Designing a minibinder for a staphylococcal aminopeptidase P family protein

A phenylalanine on a helix marks this site, with an arginine and a tyrosine about a turn further along and aliphatic and basic side chains nearby. The target is an aminopeptidase P family N-terminal domain-containing protein from Staphylococcus, possibly represented here by a single domain, and the binder is a helical protein of 72 residues. Every structure and binding outcome below is a computed prediction, with no measured affinity behind it.

Target sequence: MKNRLQKIRTLLQDKHLDGLTVLSDFNRRYLSGFTGTSGALIITQDKALLITDFRYTDQAQQQATEFEVILQKGDLFSALTEQFKTLNLQNIGFEGHLVAYDSFLKLNQGRHDLRNL

Starting binder: MEEFALTLAQQLAEDPEEALEDLREEVARHRESGSDEDIEFIAFQVMALLDNSESEEHREEVLRIYEEFLRQ

This is the structural model for those sequences.
């Protein structure tokens, strides 16, 4: 898992991105080891965050040992937008084939640049 | 969903041998698991590698690793 995070950080640097947001079930588990069915990751050069709801917080802390677990406040996309602001992220990558058009519109309301990885 | 979910496992590998070694490590991490969720997770990585393989030899090795996992 740590090697996978380093590869993501190299990819972010190569693409001039401040961070990656991960929404898919497979990639969330692949990168974090978290087997729960709800949540998202935010990966930057110096942060690795897992945002999930109250059902999964303890499980996420046990499984995703390389990630800081953040309790989701409200809906997931609002929680992501709050973290983008807190981390001062401007150029944010997403899984290109995994972000639905509706999800893209909700995230774009946060007025951040969105880029396909 | 499957197209989107399988991209990073293949995208992060620098070459086909690295992708195979990454799959072997994932299988080893789940070696004694029999849960449907773990099998499905391994299967998604297998499918991603098969869909993106340019070599029949690579595809055969991916399948050999998966079959060995299922038989344990």
């Amino acid at each position: 898992m740590k090697n996978r995070l380093q590869k993501i950080r190299t990819l972010l640097q190569d693409k001039h991105l401040d961070g990656l947001t991960v929404l898919s079930d497979f990639n969330r588990r692949y990168l974090s080891g978290f087997t729960g069915t709800s949540g998202a990751l935010i990966i930057t050069q110096d942060k690795a965050l897992l945002i999930t709801d109250f059902r999964y917080t303890d499980q996420a802390q046990q499984q995703a040992t390389e990630f800081e677990v953040i309790l989701q406040k409200g809906d997931l996309f609002s929680a992501l937008t709050e973290q983008f602001k807190t981390l001062n992220l401007q150029n944010i990558g997403f899984e290109g084939h995994l972000v639905a058009y509706d999800s893209f519109l909700k995230l774009n309301q946060g007025r951040h640049d969105l880029r396909n990885l | 969903m499957e197209e989107f979910a399988l991209t990073l496992a293949q995208q992060l590998a620098e070459d086909p041998e690295e992708a195979l070694e990454d799959l072997r490590e994932e299988v080893a991490r789940h070696r004694e698991s029999g849960s449907d969720e773990d099998i499905e997770f391994i299967a998604f990585q297998v499918m991603a590698l098969l869909d993106n393989s340019e070599s029949e030899e690579h595809r055969e090795e991916v399948l050999r690793i998966y079959e060995e996992f299922l038989r344990q």

In the starting model, binder A9, F41, F44 and Q45 gather around target F26, while binder L8 and L12 rest on target I8. Acidic binder residues pair with the target's bases: E18 with K7, D22 and E26 with R4, and D38 with R29. Each trial mutates the best design so far, called the template, and is compared with it.

Trial 1. Changing L to V at position 6 and L to K at position 8 is expected to reduce affinity sharply. Binder L6, in a loop, only grazes target F26, but L8 in helix 1 lies against target I8, N27 and L31. The variant cannot be placed reliably on the target. A charge in that largely nonpolar patch is a plausible cause, although the two mutations are not separated.

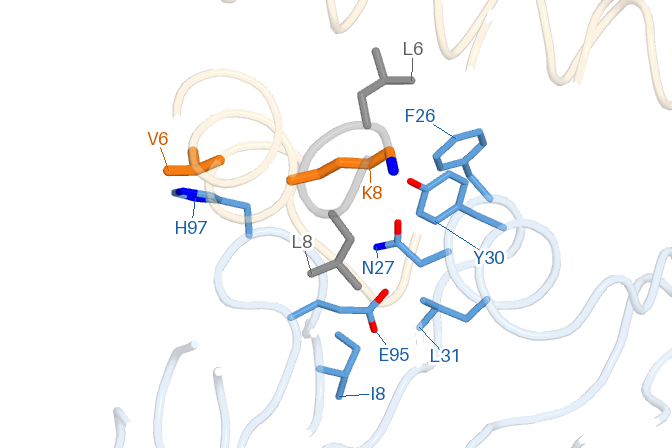
L6V and L8K, laid onto the template's pose near target I8, F26, N27 and L31, with old side chains gray, new ones orange and target residues blue. Each close-up shows one of several predicted models, with close polar atoms joined by dashes; some don't hold up in repeat predictions, and the text doesn't count them.

Trial 2. The calculation strongly disfavors A to V at position 9 combined with Q to L at position 45. Binder A9 in helix 1 fits against target F26 and Y30, and Q45 in helix 3 also meets F26. No dependable binding mode remains. Valine may be too bulky for the space beside the rings, but the leucine could also be responsible.

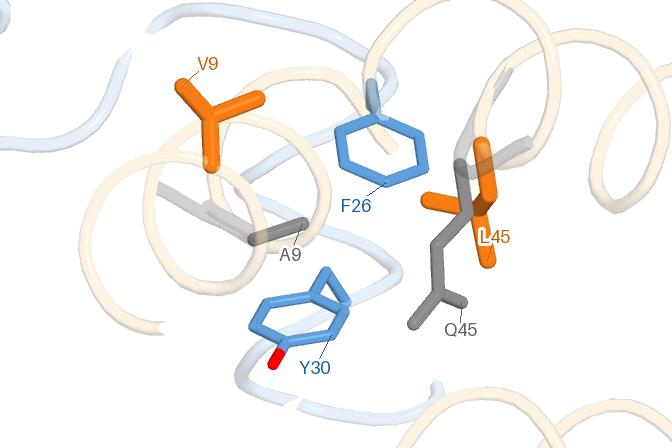
A9V and Q45L, laid onto the template's pose beside target F26 and Y30.

Trial 3. With F to H at position 4 and E to M at position 37, the modelled interaction gets weaker. Binder F4, in a loop, lies on target H97 and L98, whereas the more polar histidine finds no lasting partner. In helix 3, a glancing contact of E37 with target R29 gives way to methionine packing on target T35, and the binder shifts. The new contact apparently does not make up for what is lost.

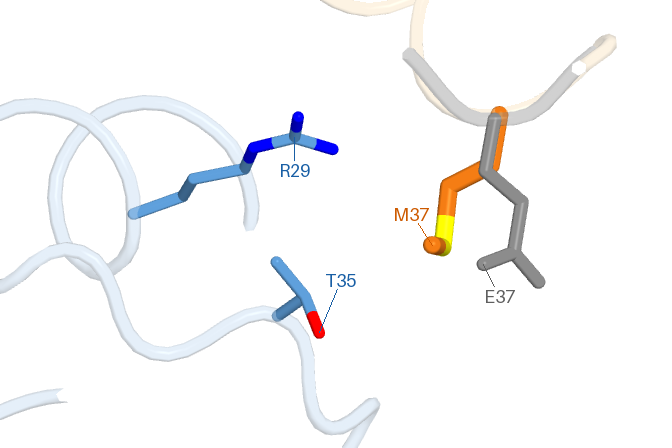
E37M, with target R29 and T35.

Trial 4. F to I at position 41, on its own, makes a much poorer predicted binder. From helix 3, the binder's phenylalanine spans target F26, R29 and Y30; with isoleucine, the model settles on no clear arrangement. A flat ring can lie against both aromatic neighbors and an arginine, which a shorter, branched side chain probably cannot do.

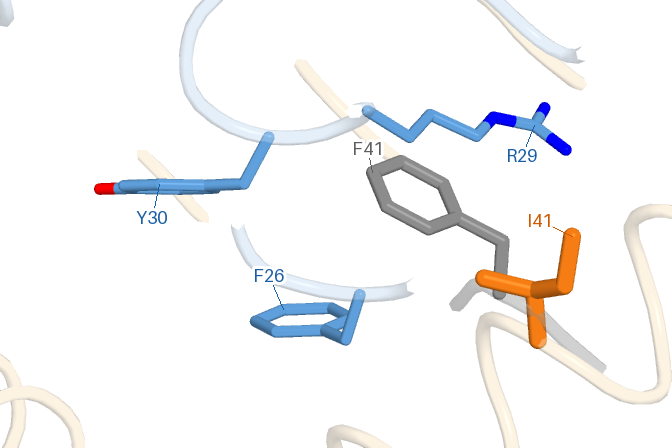
F41I, laid onto the template's pose at target F26, R29 and Y30.

Trial 5. Q to L at position 11, together with F to Y at position 41, is predicted to stabilize the complex. Binder residue 11, in helix 1, brushes target L11 and L117 as glutamine and only L11 as leucine. Binder Y41 keeps the packing on target F26, R29 and Y30 while adding a hydroxyl to the ring. These nearly unchanged contacts do not explain the gain or assign it to either mutation. Both enter the template.

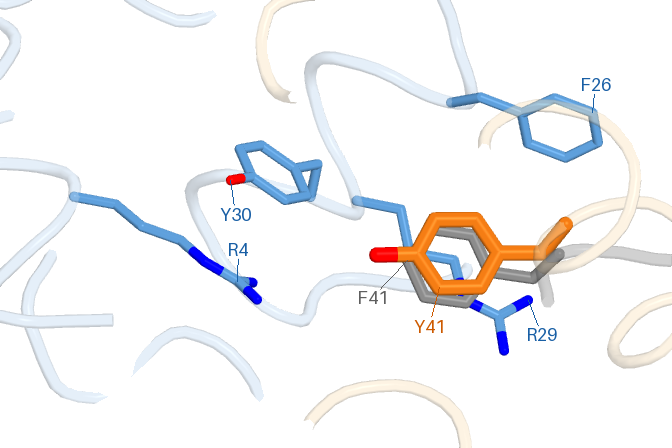
F41Y, with target R4, F26, R29 and Y30.

Trial 6. L to V at position 12 with Y to F at position 41 is expected to reduce affinity greatly. Binder L12 in helix 1 packs against target K7 and I8, Y41 covers target F26, R29 and Y30, and the variant has no trustworthy placement. Since the starting design accommodates F41, suspicion falls on the valine, which is shorter than leucine and less suited to a helix. That remains an inference.

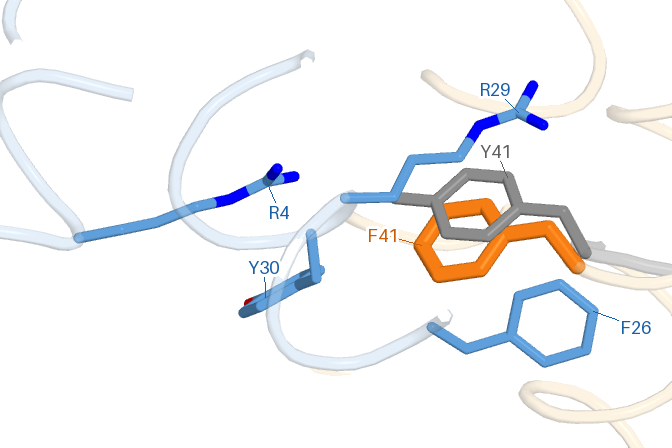
Y41F, laid onto the template's pose near target R4, F26, R29 and Y30.

Trial 7. F to P at position 44 is predicted to destabilize the complex severely. The binder's phenylalanine rests on target F26, which proline scarcely reaches. Proline also lacks the backbone NH used in helical hydrogen bonding, so it may distort helix 3, which carries binder D38, Y41 and Q45 as well.

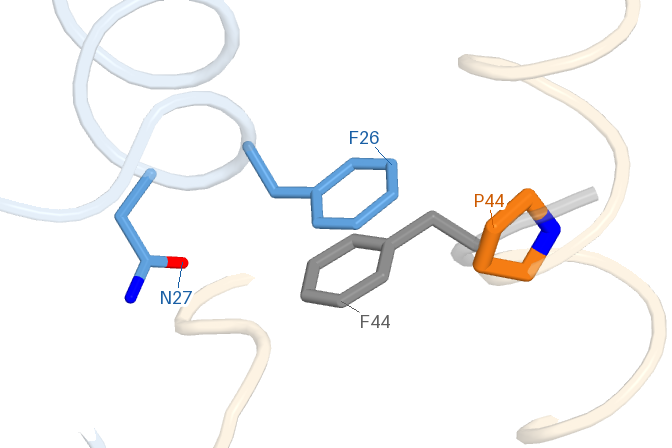
F44P, with target F26 and N27.

Trial 8. Pairing L to V at position 12 with Y to W at position 41 gives a far poorer predicted binder. The template's contacts, from binder L12 to target K7 and I8 and from binder Y41 to target F26, R29 and Y30, give way to an uncertain binding mode. One side chain shrinks as the other grows, and this trial cannot apportion the loss.

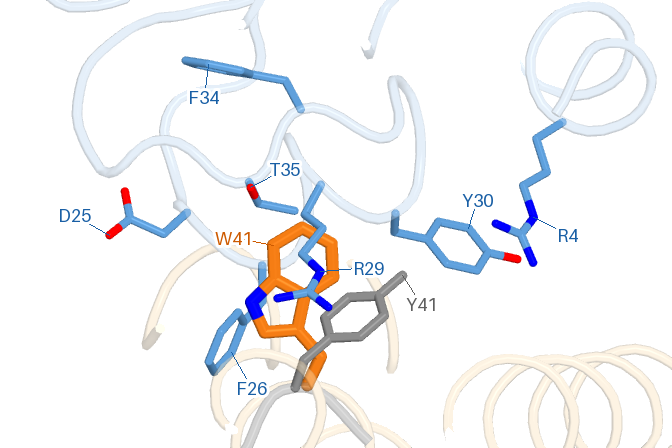
Y41W, laid onto the template's pose among target R4, F26, R29, Y30 and their neighbors.

Trial 9. Y to W at position 41, now alone, is heavily disfavored by the calculation. Where the binder's tyrosine fits against target F26, R29 and Y30, tryptophan yields no reliable complex. Aromatic character is therefore not enough, and the double ring is probably too large or awkwardly shaped. This mutation could account for trial 8 without any help from the valine.

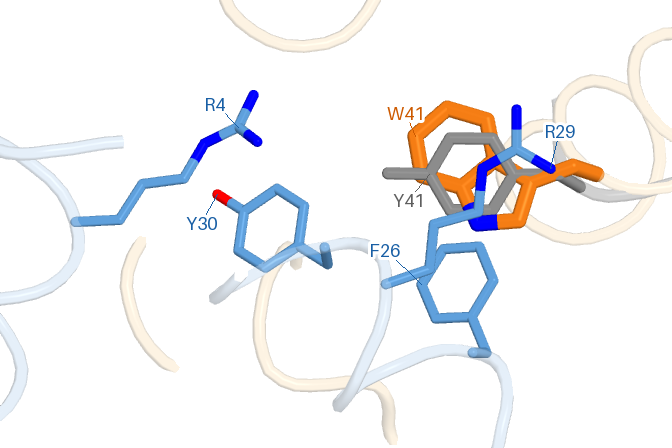
Y41W, with target R4, F26, R29 and Y30.

Trial 10. The modelled interaction gets much weaker on changing E to Q at position 26. Binder E26 in helix 2 forms a salt bridge with target R4. Glutamine instead hydrogen-bonds to target R29, with the binder lying in a different orientation. The two side chains are almost the same size, which suggests that the negative charge helps hold helix 2 in place.

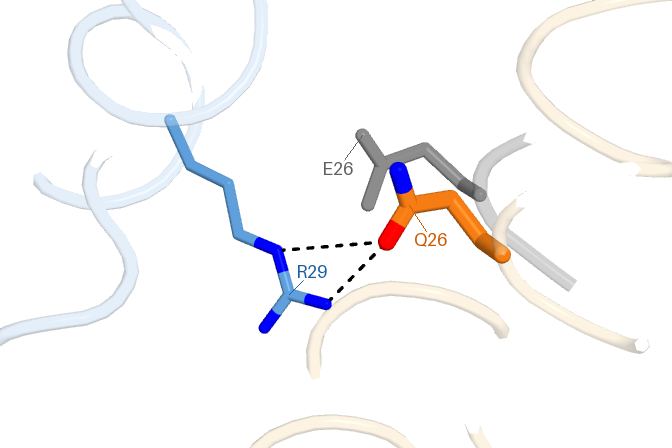
E26Q near target R29, with the old binder laid onto the new pose.

Trial 11. L to K at position 8 and A to R at position 9 are together expected to cause a large drop in affinity. In this template, binder L8 packs on target N27, Y30 and L31 and has a backbone hydrogen bond with N27, while A9 touches Y30. The variant finds no convincing position. Long cationic side chains seem ill suited to this close packing on an already basic site, though neither is tested alone.

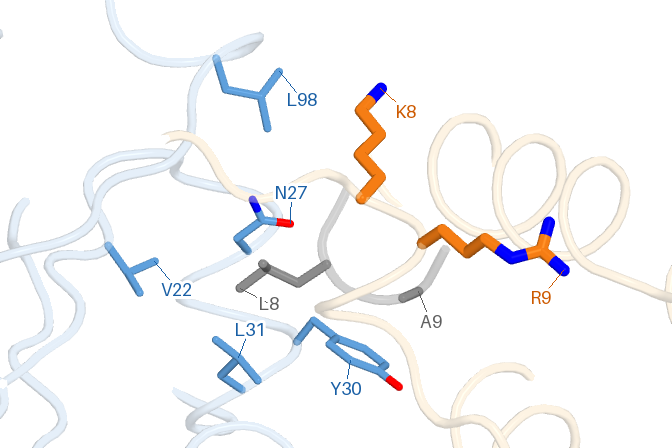
L8K and A9R, with target V22, N27, Y30, L31 and L98.

Trial 12. Combining D to E at position 38 with Y to V at position 41 is predicted to destabilize the complex greatly. Binder D38 forms a salt bridge with target R29, and Y41 packs on that arginine and on target F26 and Y30. Afterwards the binding mode is unresolved. Valine recalls the isoleucine of trial 4, so losing the ring may suffice; the effect of the longer acid is unknown.

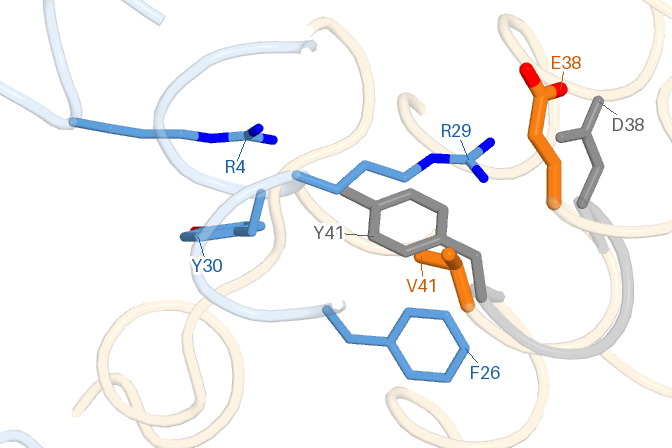
D38E and Y41V, laid onto the template's pose near target R4, F26, R29 and Y30.

Trial 13. The calculation strongly disfavors Y to M at position 41 together with F to Y at position 44. Both original binder rings touch target F26, Y41 also reaches target R29 and Y30, and the variant gives no dependable complex. Flexible methionine may be a poor substitute for a flat ring, in line with the other replacements at 41, but the new hydroxyl at 44 cannot be cleared.

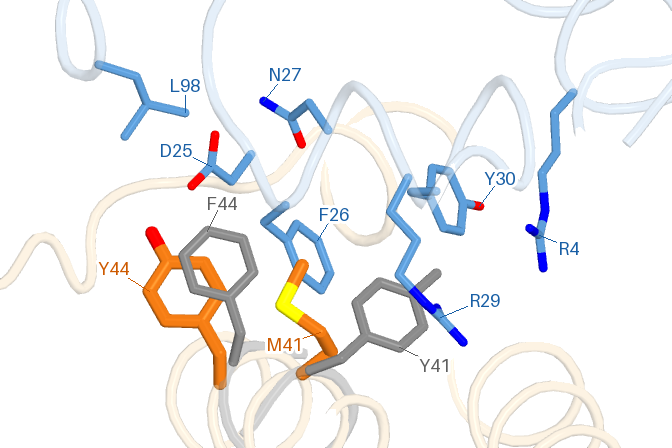
Y41M and F44Y, with target F26, R29, Y30 and surrounding residues.

Trial 14. L to M at position 6 leaves predicted affinity essentially unchanged. The binder's loop leucine only skims target N27, and methionine has no persistent contact, while binder L8 gains packing on target I8. Exchanging one lightly engaged nonpolar side chain for another seems to matter little, and the template keeps L6.

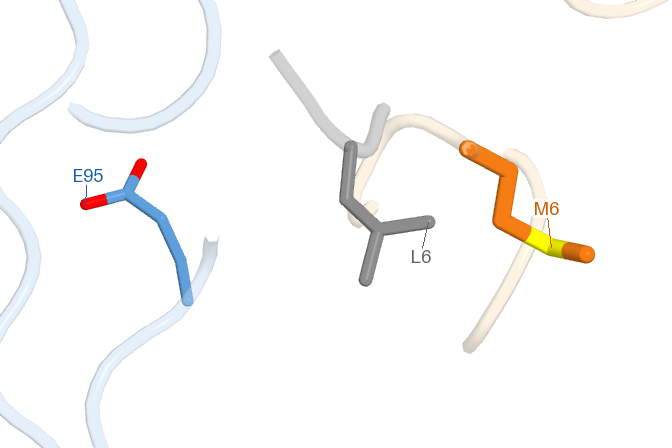
L6M, with target E95.

Trial 15. D to E at position 22 produces a much poorer predicted binder. From helix 2, binder D22 forms a salt bridge with target R4, and both hydrogen-bonds to and packs against target Y30. With glutamate, the binder cannot be positioned with any certainty. The charge is conserved, so the extra methylene probably carries the carboxylate beyond the spot where it can serve both partners.

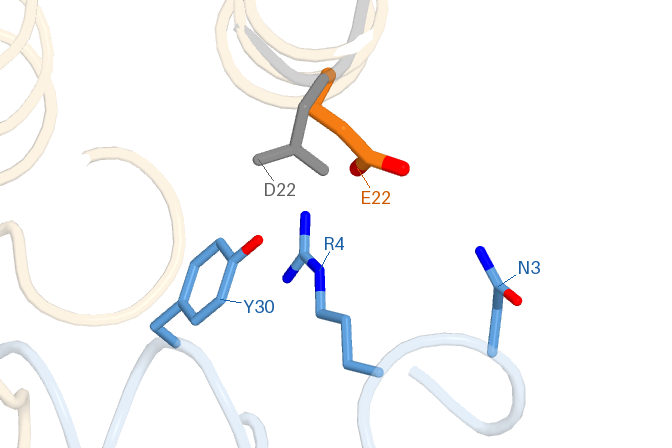
D22E, laid onto the template's pose near target N3, R4 and Y30.

Trial 16. F to Q at position 44 is expected to enhance affinity. Glutamine packs on target F26 as the binder's phenylalanine does, and binder L12 gains a backbone hydrogen bond with target K7. A ring is evidently dispensable here. A slimmer, helix-compatible side chain may let the binder settle more comfortably, which would also fit the loss with proline. Q44 joins the template.

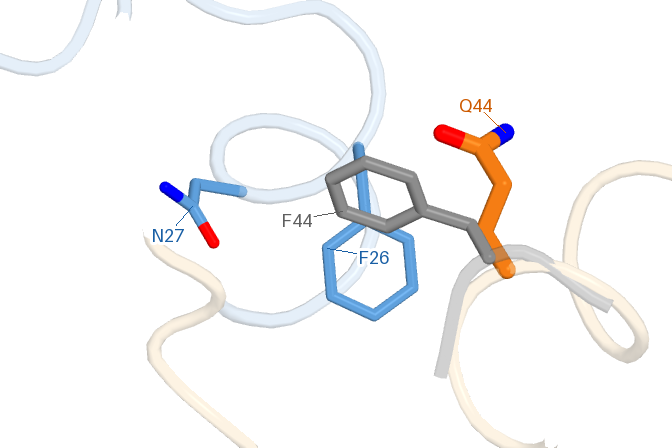
F44Q, with target F26 and N27.

Trial 17. With L to V at position 6 and E to S at position 18, the modelled interaction gets stronger. Binder residue 6, which by now has a backbone hydrogen bond with target N27, keeps it and adds packing on target V99. In helix 2, serine gives up the salt bridge from E18 to target K7 and has no regular partner. Binder E14 now packs on K7, while L12 loses its backbone bond to it. The credit cannot be divided, but the salt bridge is dispensable in this setting, and the tolerated valine points to L8K as the likelier problem in trial 1. Both mutations are carried forward.

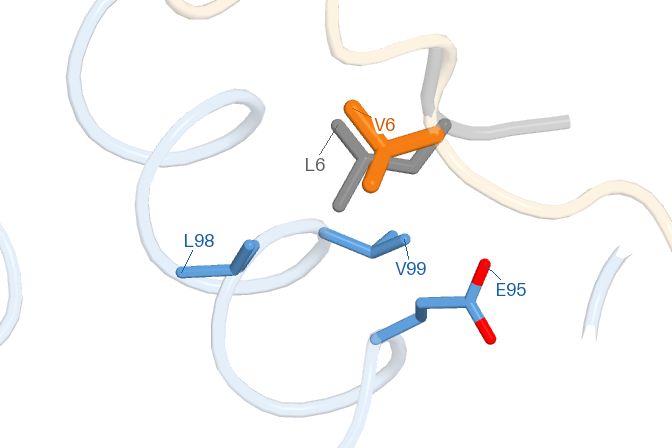
L6V near target E95, L98 and V99, with the old binder laid onto the new pose.

Trial 18. E to W at position 14 with R to Q at position 29 is predicted to destabilize the complex markedly. Tryptophan, in a binder loop, extends the contact with target K7 to target L11. In helix 2, glutamine removes the like-charge approach of binder R29 to target R4, but also its packing on target M1. The binder shifts: F4 and V6 make backbone hydrogen bonds with target F94, and V6 packs on target L20, while binder V6, T7 and L8 lose their contacts with target N27, F26 and I8, respectively. The local gains apparently come at the expense of the wider fit, and either mutation could be the cause.

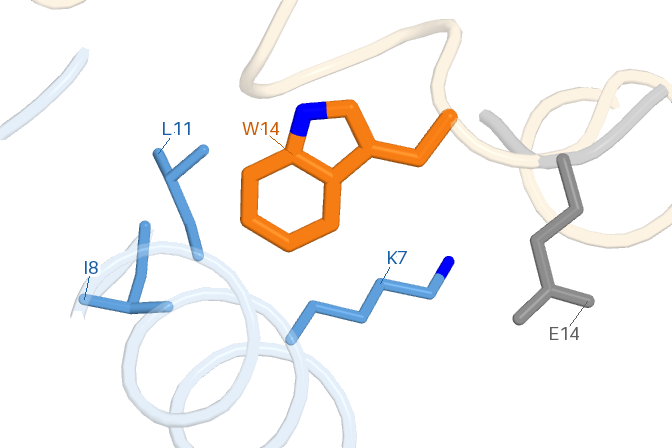
E14W, with target K7, I8 and L11.

The best design is the template from trial 17, which carries L6V, Q11L, E18S, F41Y and F44Q. It is a far better predicted binder than the start, with a confidently modelled interface in which binder L11 now packs on target L98 and D102.

Final binder: MEEFAVTLAQLLAEDPESALEDLREEVARHRESGSDEDIEYIAQQVMALLDNSESEEHREEVLRIYEEFLRQ

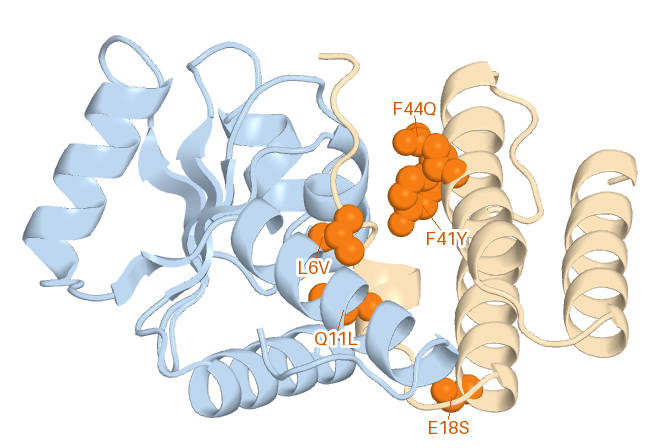
The whole final complex, with the target pale blue, the binder pale orange and side chains that differ from the start as orange spheres.

Against this target, the predictions favor a single aromatic ring at binder position 41, lying across target F26, R29 and Y30. The best design has tyrosine, phenylalanine also fits, and isoleucine and tryptophan each cost a great deal. Target R4 calls for acids of the proper reach: aspartate at binder 22, which also engages target Y30, and a charged glutamate at 26. Binder D38 pairs with target R29 in the best model, although its contribution is never isolated.

Along helix 1, the calculations favor keeping leucine at 8 and 12 against the patch around target I8, and a small alanine at 9 beside the rings, on the evidence of paired mutations. The edges allow more freedom, with glutamine preferred to phenylalanine at 44, and valine at 6, leucine at 11 and serine at 18 accepted in favorable combinations. The changes to avoid, by these predictions, are positive charge at 8 and 9, proline within helix 3, lengthening D22, neutralizing E26, and exchanging the ring at 41 for an aliphatic or bulkier side chain.